# Shaping a minibinder against an SMI1/KNR4 family protein

Our target is an SMI1/KNR4 family protein from Streptomycetaceae, or possibly one domain of it. The site combines a helical surface, where hydrophobic and acidic side chains sit together, with a glycine-rich loop.

Here is the target: MWRQAATAIFPGVGFREPAQASDLVAAETRLRRTLPAELRQLLLEGNGVIGRTHVDTVWPIDQIVETNLLFWSDQTFAQLYMTFDAFLFFGDNGGGDQFAFVQKPERPDIFVWEHESDSRRWVSNNLQDYLGRSLQAGGDDWYQL

And here is our 63-residue starting binder: SNIMSLEEMKAKIVELLENGASMVEVLKLVVEYKKETGSLEEAHELLDVVFKWFRENGYNVKQ

Predicted starting complex, target first:
Amino acid sequence: MWRQAATAIFPGVGFREPAQASDLVAAETRLRRTLPAELRQLLLEGNGVIGRTHVDTVWPIDQIVETNLLFWSDQTFAQLYMTFDAFLFFGDNGGGDQFAFVQKPERPDIFVWEHESDSRRWVSNNLQDYLGRSLQAGGDDWYQL
Amino acid sequence: SNIMSLEEMKAKIVELLENGASMVEVLKLVVEYKKETGSLEEAHELLDVVFKWFRENGYNVKQ
């Protein structure tokens, strides 16, 4: 279970109140995409994961929806950055960099968008690996080279 | 004019962030500002303010 696995890595981890299945269906309708299966299952256990130093390691579903709709559709970002169309962002490191699944085609691995350089770089094999690395890190930016 | 100046918008963004606004909430303000003014250059300056704030304050909280 996601709660137990996260607590074993970082006993101070916070889980927000679980999302309802109807909320996740509504979110998928707004996104016009299916949520990755592991992310959906995690959100049903807690609608957001709060890591060390109060970082939103995984965002609540409403933030996931609003952030991705903004990044996918607004000309402001399209004029400044490479397209985000293939990504589904779901969390951050507290410093402006953001983590995403790839969905075109769908993949289990996690990438970071590094906002300063607009780089899109592999950081984890899957959501479980991402939580392990992120929650264990103790305040370091674990994904930086 | 009826539109906030660039400097007024920078100050508003910092105030909102200091009071707990999420990144997406302030990113929406940058997008709205760009739509109202048509200025990509000023929108980019505002994004730099947002990301600089998180870089400076997010890392401080982590320590």

At the outset, the binder's second helix lies against the target from Glu66 to Gln79. Its third helix meets target Phe77 and Leu80 and reaches the loop at Gly95 and Gly96. All structures and binding effects here are computed, not measured, and may be mistaken.

## Round 1

Assuming the binder acquires p.Leu47Arg + p.Arg55Pro, the complex is predicted to be far less stable. In the third helix, Leu47 rests on target Phe77 and Arg55 grazes target Gly95 and His115, but the variant cannot be placed reliably. A charge at a hydrophobic contact or a proline in a helix could each be responsible. The starting design remains the current lead.

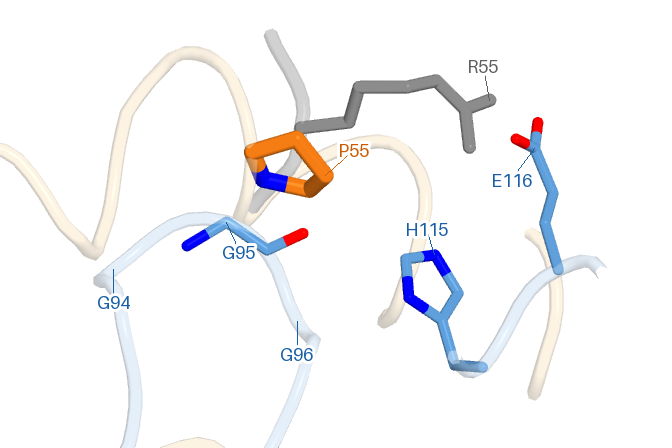
Here p.Arg55Pro is overlaid on the earlier pose near target Gly95 and His115, with the old side chain gray, the new orange and target residues blue. Throughout, dashed lines are the polar contacts of just the one model drawn; the text counts only contacts that most of the models share.

## Round 2

What p.Lys62Asn does to predicted binding is essentially nothing. Neither side chain at this loop position keeps a lasting contact with the target, and we stay with the starting design.

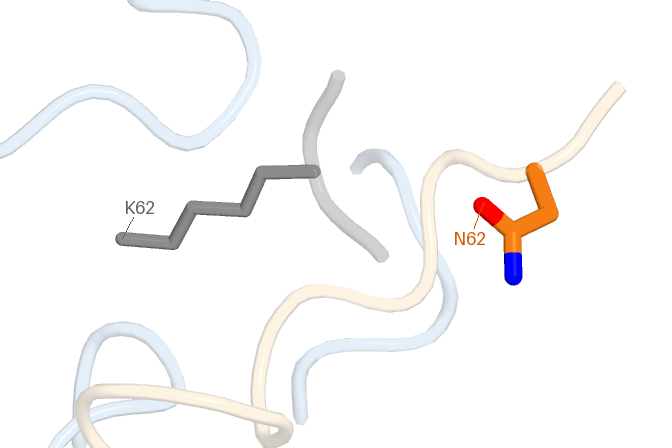
We see p.Lys62Asn, with no target residue close enough to draw.

## Round 3

With p.Val31Ala + p.Lys62Arg, modelled affinity probably rises above the current lead's. In the second helix, Ala31 only brushes target Leu70, Asp74 and Phe77, where valine sat snugly, while binder Leu27 now reaches Phe77. Arg62 lightly touches target His54. Alanine may let the helix settle, but we cannot divide the credit. Both substitutions carry forward.

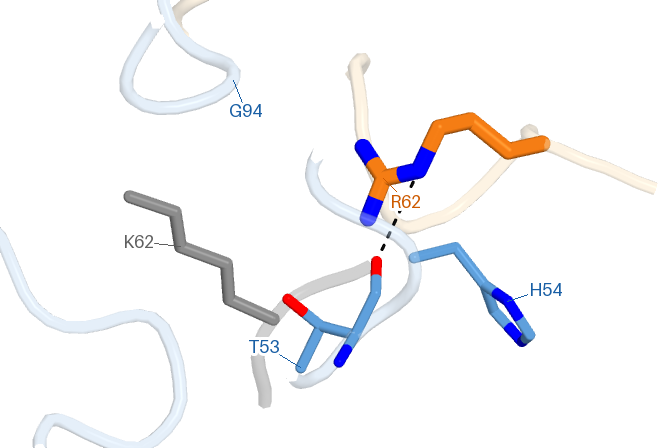
Here is p.Lys62Arg beside target Thr53, His54 and Gly94.

## Round 4

With p.Ser22Pro + p.Lys34Tyr in place, the target is predicted to be engaged less well than by the current lead. Loop position 22 skims target Gln63 either way. In the second helix, Tyr34 leans on target Gln75 and Thr76 but lacks lysine's hydrogen bond to Gln79. Losing a polar contact without replacing it may contribute. We keep neither.

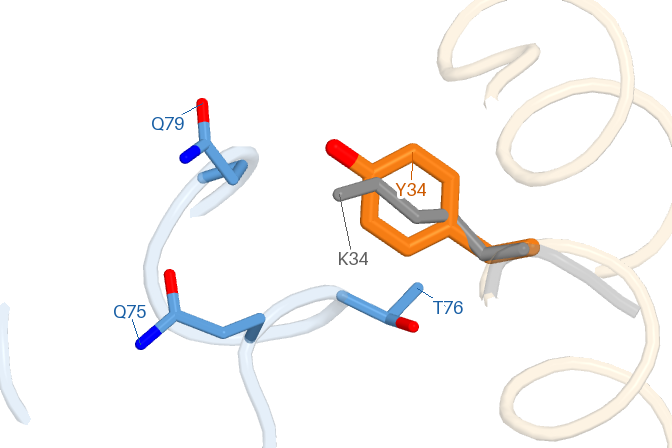
We see p.Lys34Tyr with target Gln75, Thr76 and Gln79.

## Round 5

If the binder acquires p.Ser5Thr + p.Lys34His + p.Phe54Met, we expect a more stable complex. His34 trades the hydrogen bond to target Gln79 for one to Thr76. Flexible Met54, in the third helix, covers target Gly94 as well as Gly95, while loop position 5 still has no lasting contact. Binder Met23 also gains contact with target Asp92 and Gln98. No substitution is isolated, and all three join the current lead.

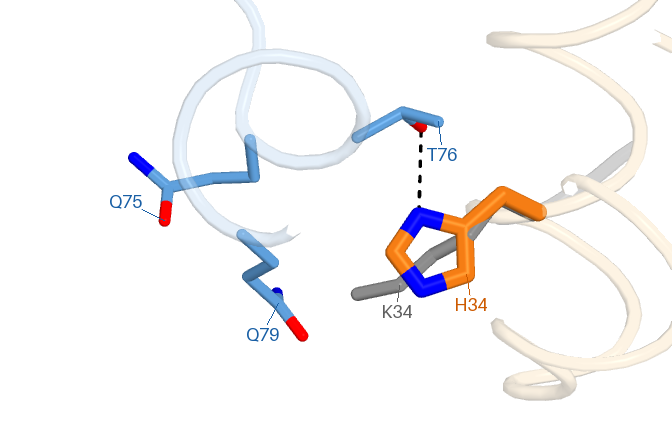
This is p.Lys34His beside target Gln75, Thr76 and Gln79.

## Round 6

What p.His34Leu does to predicted binding is reduce it sharply. The variant finds no dependable placement. Leucine cannot make histidine's hydrogen bond to target Thr76, which suggests that this spot prefers a polar partner. His34 stays.

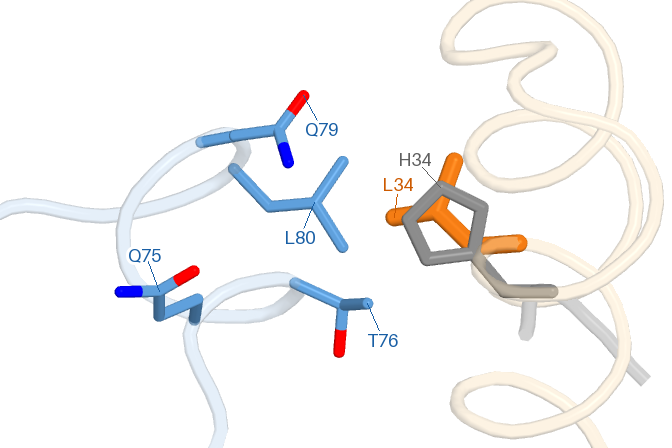
Here p.His34Leu appears with target Thr76, Gln79 and Leu80.

## Round 7

With p.Ser22Val + p.Phe51Asp + p.Tyr59Trp, computed affinity probably sinks far below the current lead's. In the lead's third helix, Phe51 covers target Gly96, Trp113 and His115, and Tyr59 meets target Val55 and Gly94. The variant's position is too uncertain to read contacts from. Burying aspartate is a plausible cost, though the other two substitutions may matter. We drop all three.

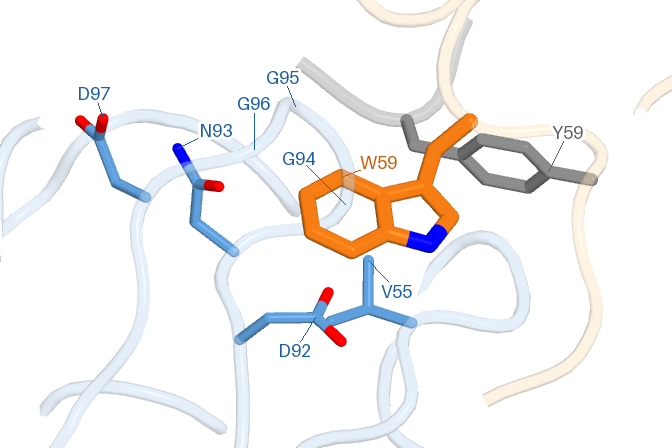
The binder's p.Tyr59Trp is overlaid on the earlier pose near target Val55 and Gly94.

## Round 8

With p.Met23Lys in place, the target is engaged better in the prediction. Methionine in this binder loop simply rests against target Asp92 and Gln98. Lysine forms a salt bridge with Asp92 and hydrogen bonds to Gln98 and the backbone of target Gly95. Its amine appears well matched to this cluster of oxygens, outweighing binder Phe51's lost contact with target Trp113. This becomes the current lead.

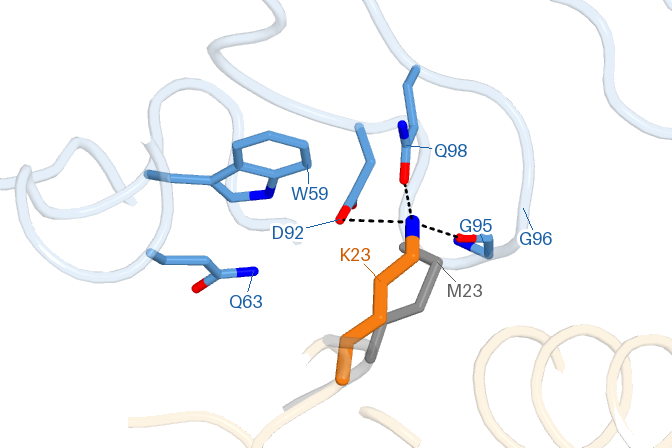
We see p.Met23Lys among target Asp92, Gly95 and Gln98.

## Round 9

Assuming the binder takes on p.His44Gln + p.Phe51Lys + p.Arg62Lys, the modelled complex will be far less stable. In the lead, His44 contacts target Leu80, Phe51 covers the glycine-rich loop, and Arg62 hydrogen bonds to the backbone of target His54. No trustworthy arrangement emerges for the variant, which we discard. A charge at position 51 is again a suspect, without proof.

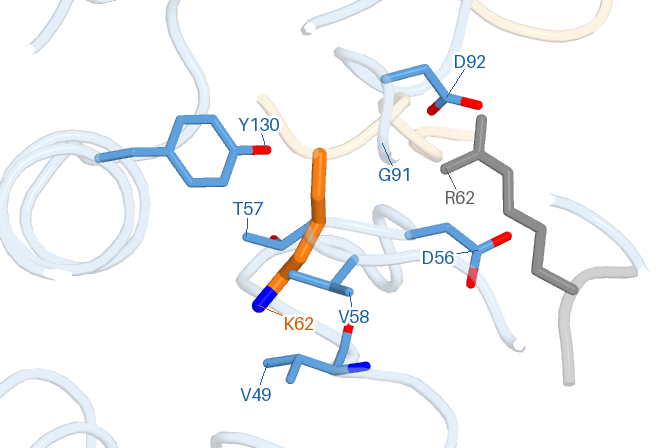
Here p.Arg62Lys is overlaid on the earlier pose, with target Asp56, Thr57 and Asp92.

## Round 10

The predicted effect of p.Phe51Ser is to reduce binding. Serine hydrogen bonds to target His115 but gives up Gly95 and Gly96. Binder Lys23 also loses its salt bridge, and Leu47 leaves target Phe77 and Tyr81. The ring seems to support contacts beyond its own, and we keep it.

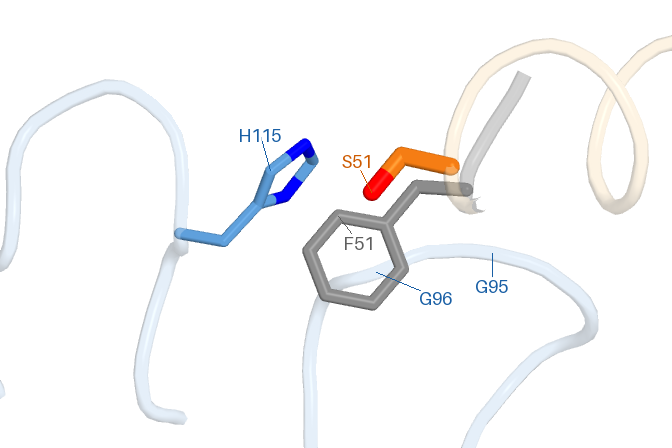
This is p.Phe51Ser with target Gly95, Gly96 and His115.

## Round 11

For p.Lys23Gln + p.Lys28His, predicted affinity probably falls below the current lead's. Gln23 retains only the hydrogen bond to target Gln98. In the second helix, His28 loses lysine's salt bridge to target Glu66 and scarcely reaches Leu70. Removing two charge pairs likely explains the decline, though their shares are unknown. Both lysines stay.

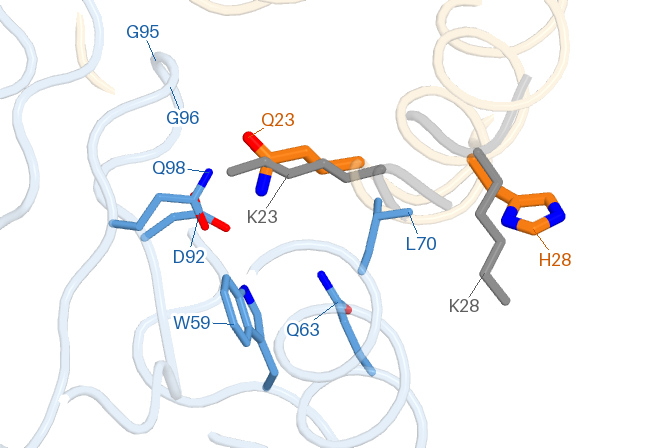
We see p.Lys23Gln + p.Lys28His with target Leu70, Asp92 and Gln98.

## Round 12

With p.Phe51Ile in place, we expect the target to be engaged far less well. Isoleucine holds target Gly96 and His115 but misses Gly95. The binder shifts, with Leu47 leaving target Phe77, and Met54 and Arg55 each losing a glycine contact. Hydrophobicity alone apparently cannot replace a flat ring, so Phe51 remains.

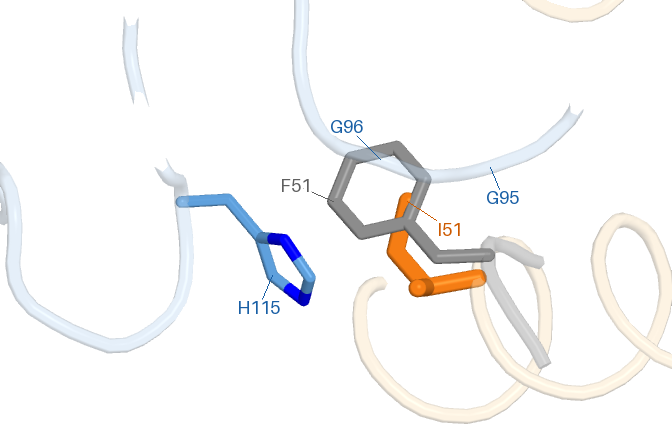
Here is p.Phe51Ile beside target Gly95, Gly96 and His115.

## Round 13

If the binder acquires p.Lys28Trp, the complex is computed to be less stable. Tryptophan replaces the salt bridge to target Glu66 with hydrogen bonds and lies against Leu69 and Leu70. But the binder moves, and its Leu47 loses target Phe77 and Tyr81. The bulk may buy local contacts at the expense of distant ones. We retain Lys28.

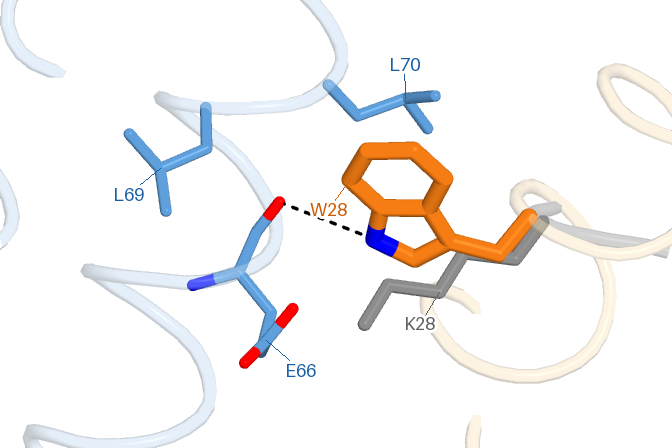
This is p.Lys28Trp with target Glu66, Leu69 and Leu70.

## Round 14

What p.Val24Ala + p.Leu40Tyr + p.Tyr59Phe does to modelled binding is cut it severely. In the lead, Val24 fits against target Glu66 and Thr67, Leu40 against target Thr76, Gln79 and Leu80, and Tyr59 grazes target Thr53 and His54. The variant has no convincing placement, so contacts cannot identify the cause. The current lead stands.

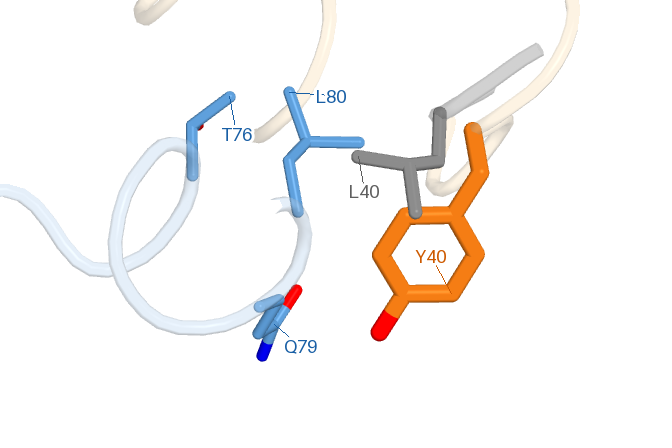
We see p.Leu40Tyr near target Thr76, Gln79 and Leu80.

## Round 15

With p.His34Leu + p.Leu40Phe, expected affinity probably drops far below the current lead's. Leu34 touches target Thr76 and Leu80 without a hydrogen bond. Phe40, in the third helix, keeps target Gln79 and Leu80 but loses Thr76. New packing nearby does not seem to compensate, which fits leucine's result in round 6. Neither is kept.

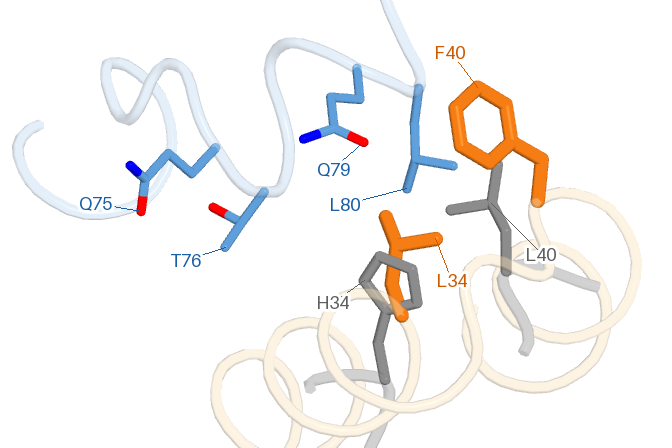
Here is p.His34Leu + p.Leu40Phe with target Thr76, Gln79 and Leu80.

## Round 16

With p.Phe51Gln + p.Arg55His in place, predicted engagement is far poorer than the current lead's. Besides Phe51's ring, this removes an arginine that lies along target Gly94 and Gly95 and pairs with Asp141. Either loss could matter, but the variant cannot be positioned with confidence. We set it aside.

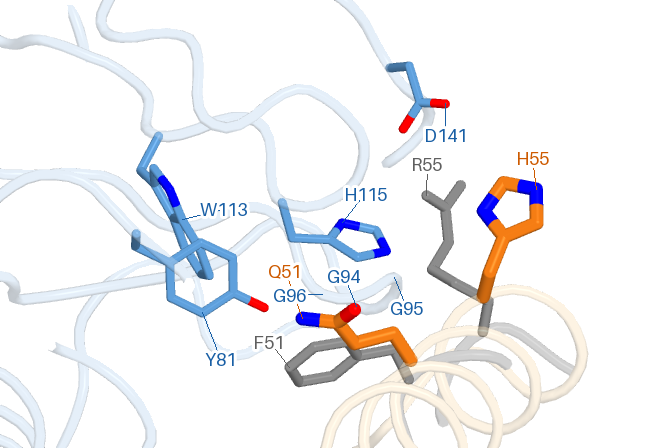
We see p.Phe51Gln + p.Arg55His with target Gly94, Gly95, His115 and Asp141.

## Round 17

Assuming the binder acquires p.Lys23Met + p.Met54Glu + p.Arg62Lys, the complex is predicted to be far less stable. Met23 surrenders lysine's salt bridge and hydrogen bonds, binder Glu54 loses target Gly94, and Lys62 touches target His54 without bonding to its backbone. These losses plausibly add up, and we keep none of the three.

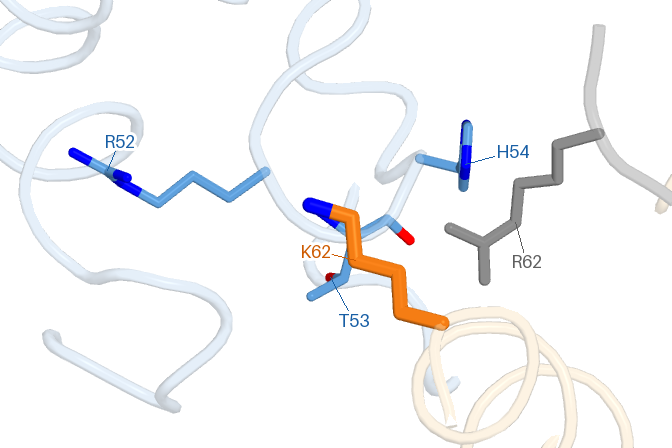
This is p.Arg62Lys beside target Arg52, Thr53 and His54.

## What this target wants

The best design overall comes from round 8 and carries p.Ser5Thr + p.Met23Lys + p.Val31Ala + p.Lys34His + p.Phe54Met + p.Lys62Arg. It is predicted to bind far better than the start, with a confidently modelled interface.

Here is its sequence: SNIMTLEEMKAKIVELLENGASKVEVLKLVAEYHKETGSLEEAHELLDVVFKWMRENGYNVRQ

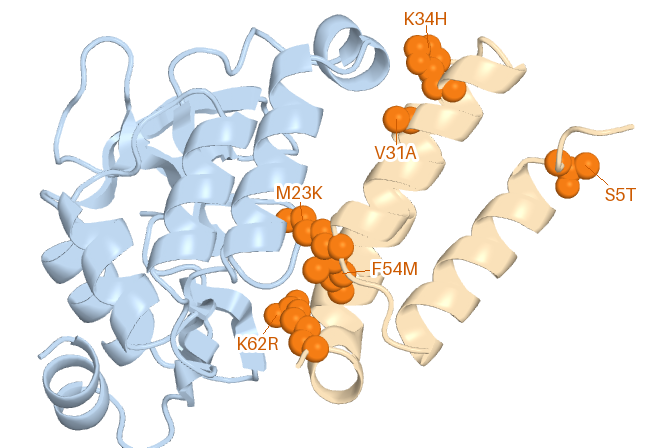
The whole complex shows the target pale blue, the binder pale orange, and side chains that differ from the start as orange spheres.

The predictions favor lysines at binder positions 23 and 28, facing target Asp92 and Glu66, and a hydrogen-bonding histidine at 34, facing target Thr76. They also favor a flat aromatic ring at 51, over target Gly95, Gly96 and His115. Single substitutions support each of these preferences.

The remaining evidence is less direct. Binder Val24, Leu27, Leu40, His44 and Leu47 supply largely hydrophobic packing on the helical surface. Met54 and Arg55 cover the glycine-rich loop, with Arg55 also reaching target Asp141, and Arg62 bonds to the target backbone.

Finally, the predictions argue against small, branched or polar replacements at 51, leucine at 34, and giving up either lysine's charge. Proline in the third helix, a charge at 47 and aromatics at 40 also deserve caution, though we see them only alongside other substitutions.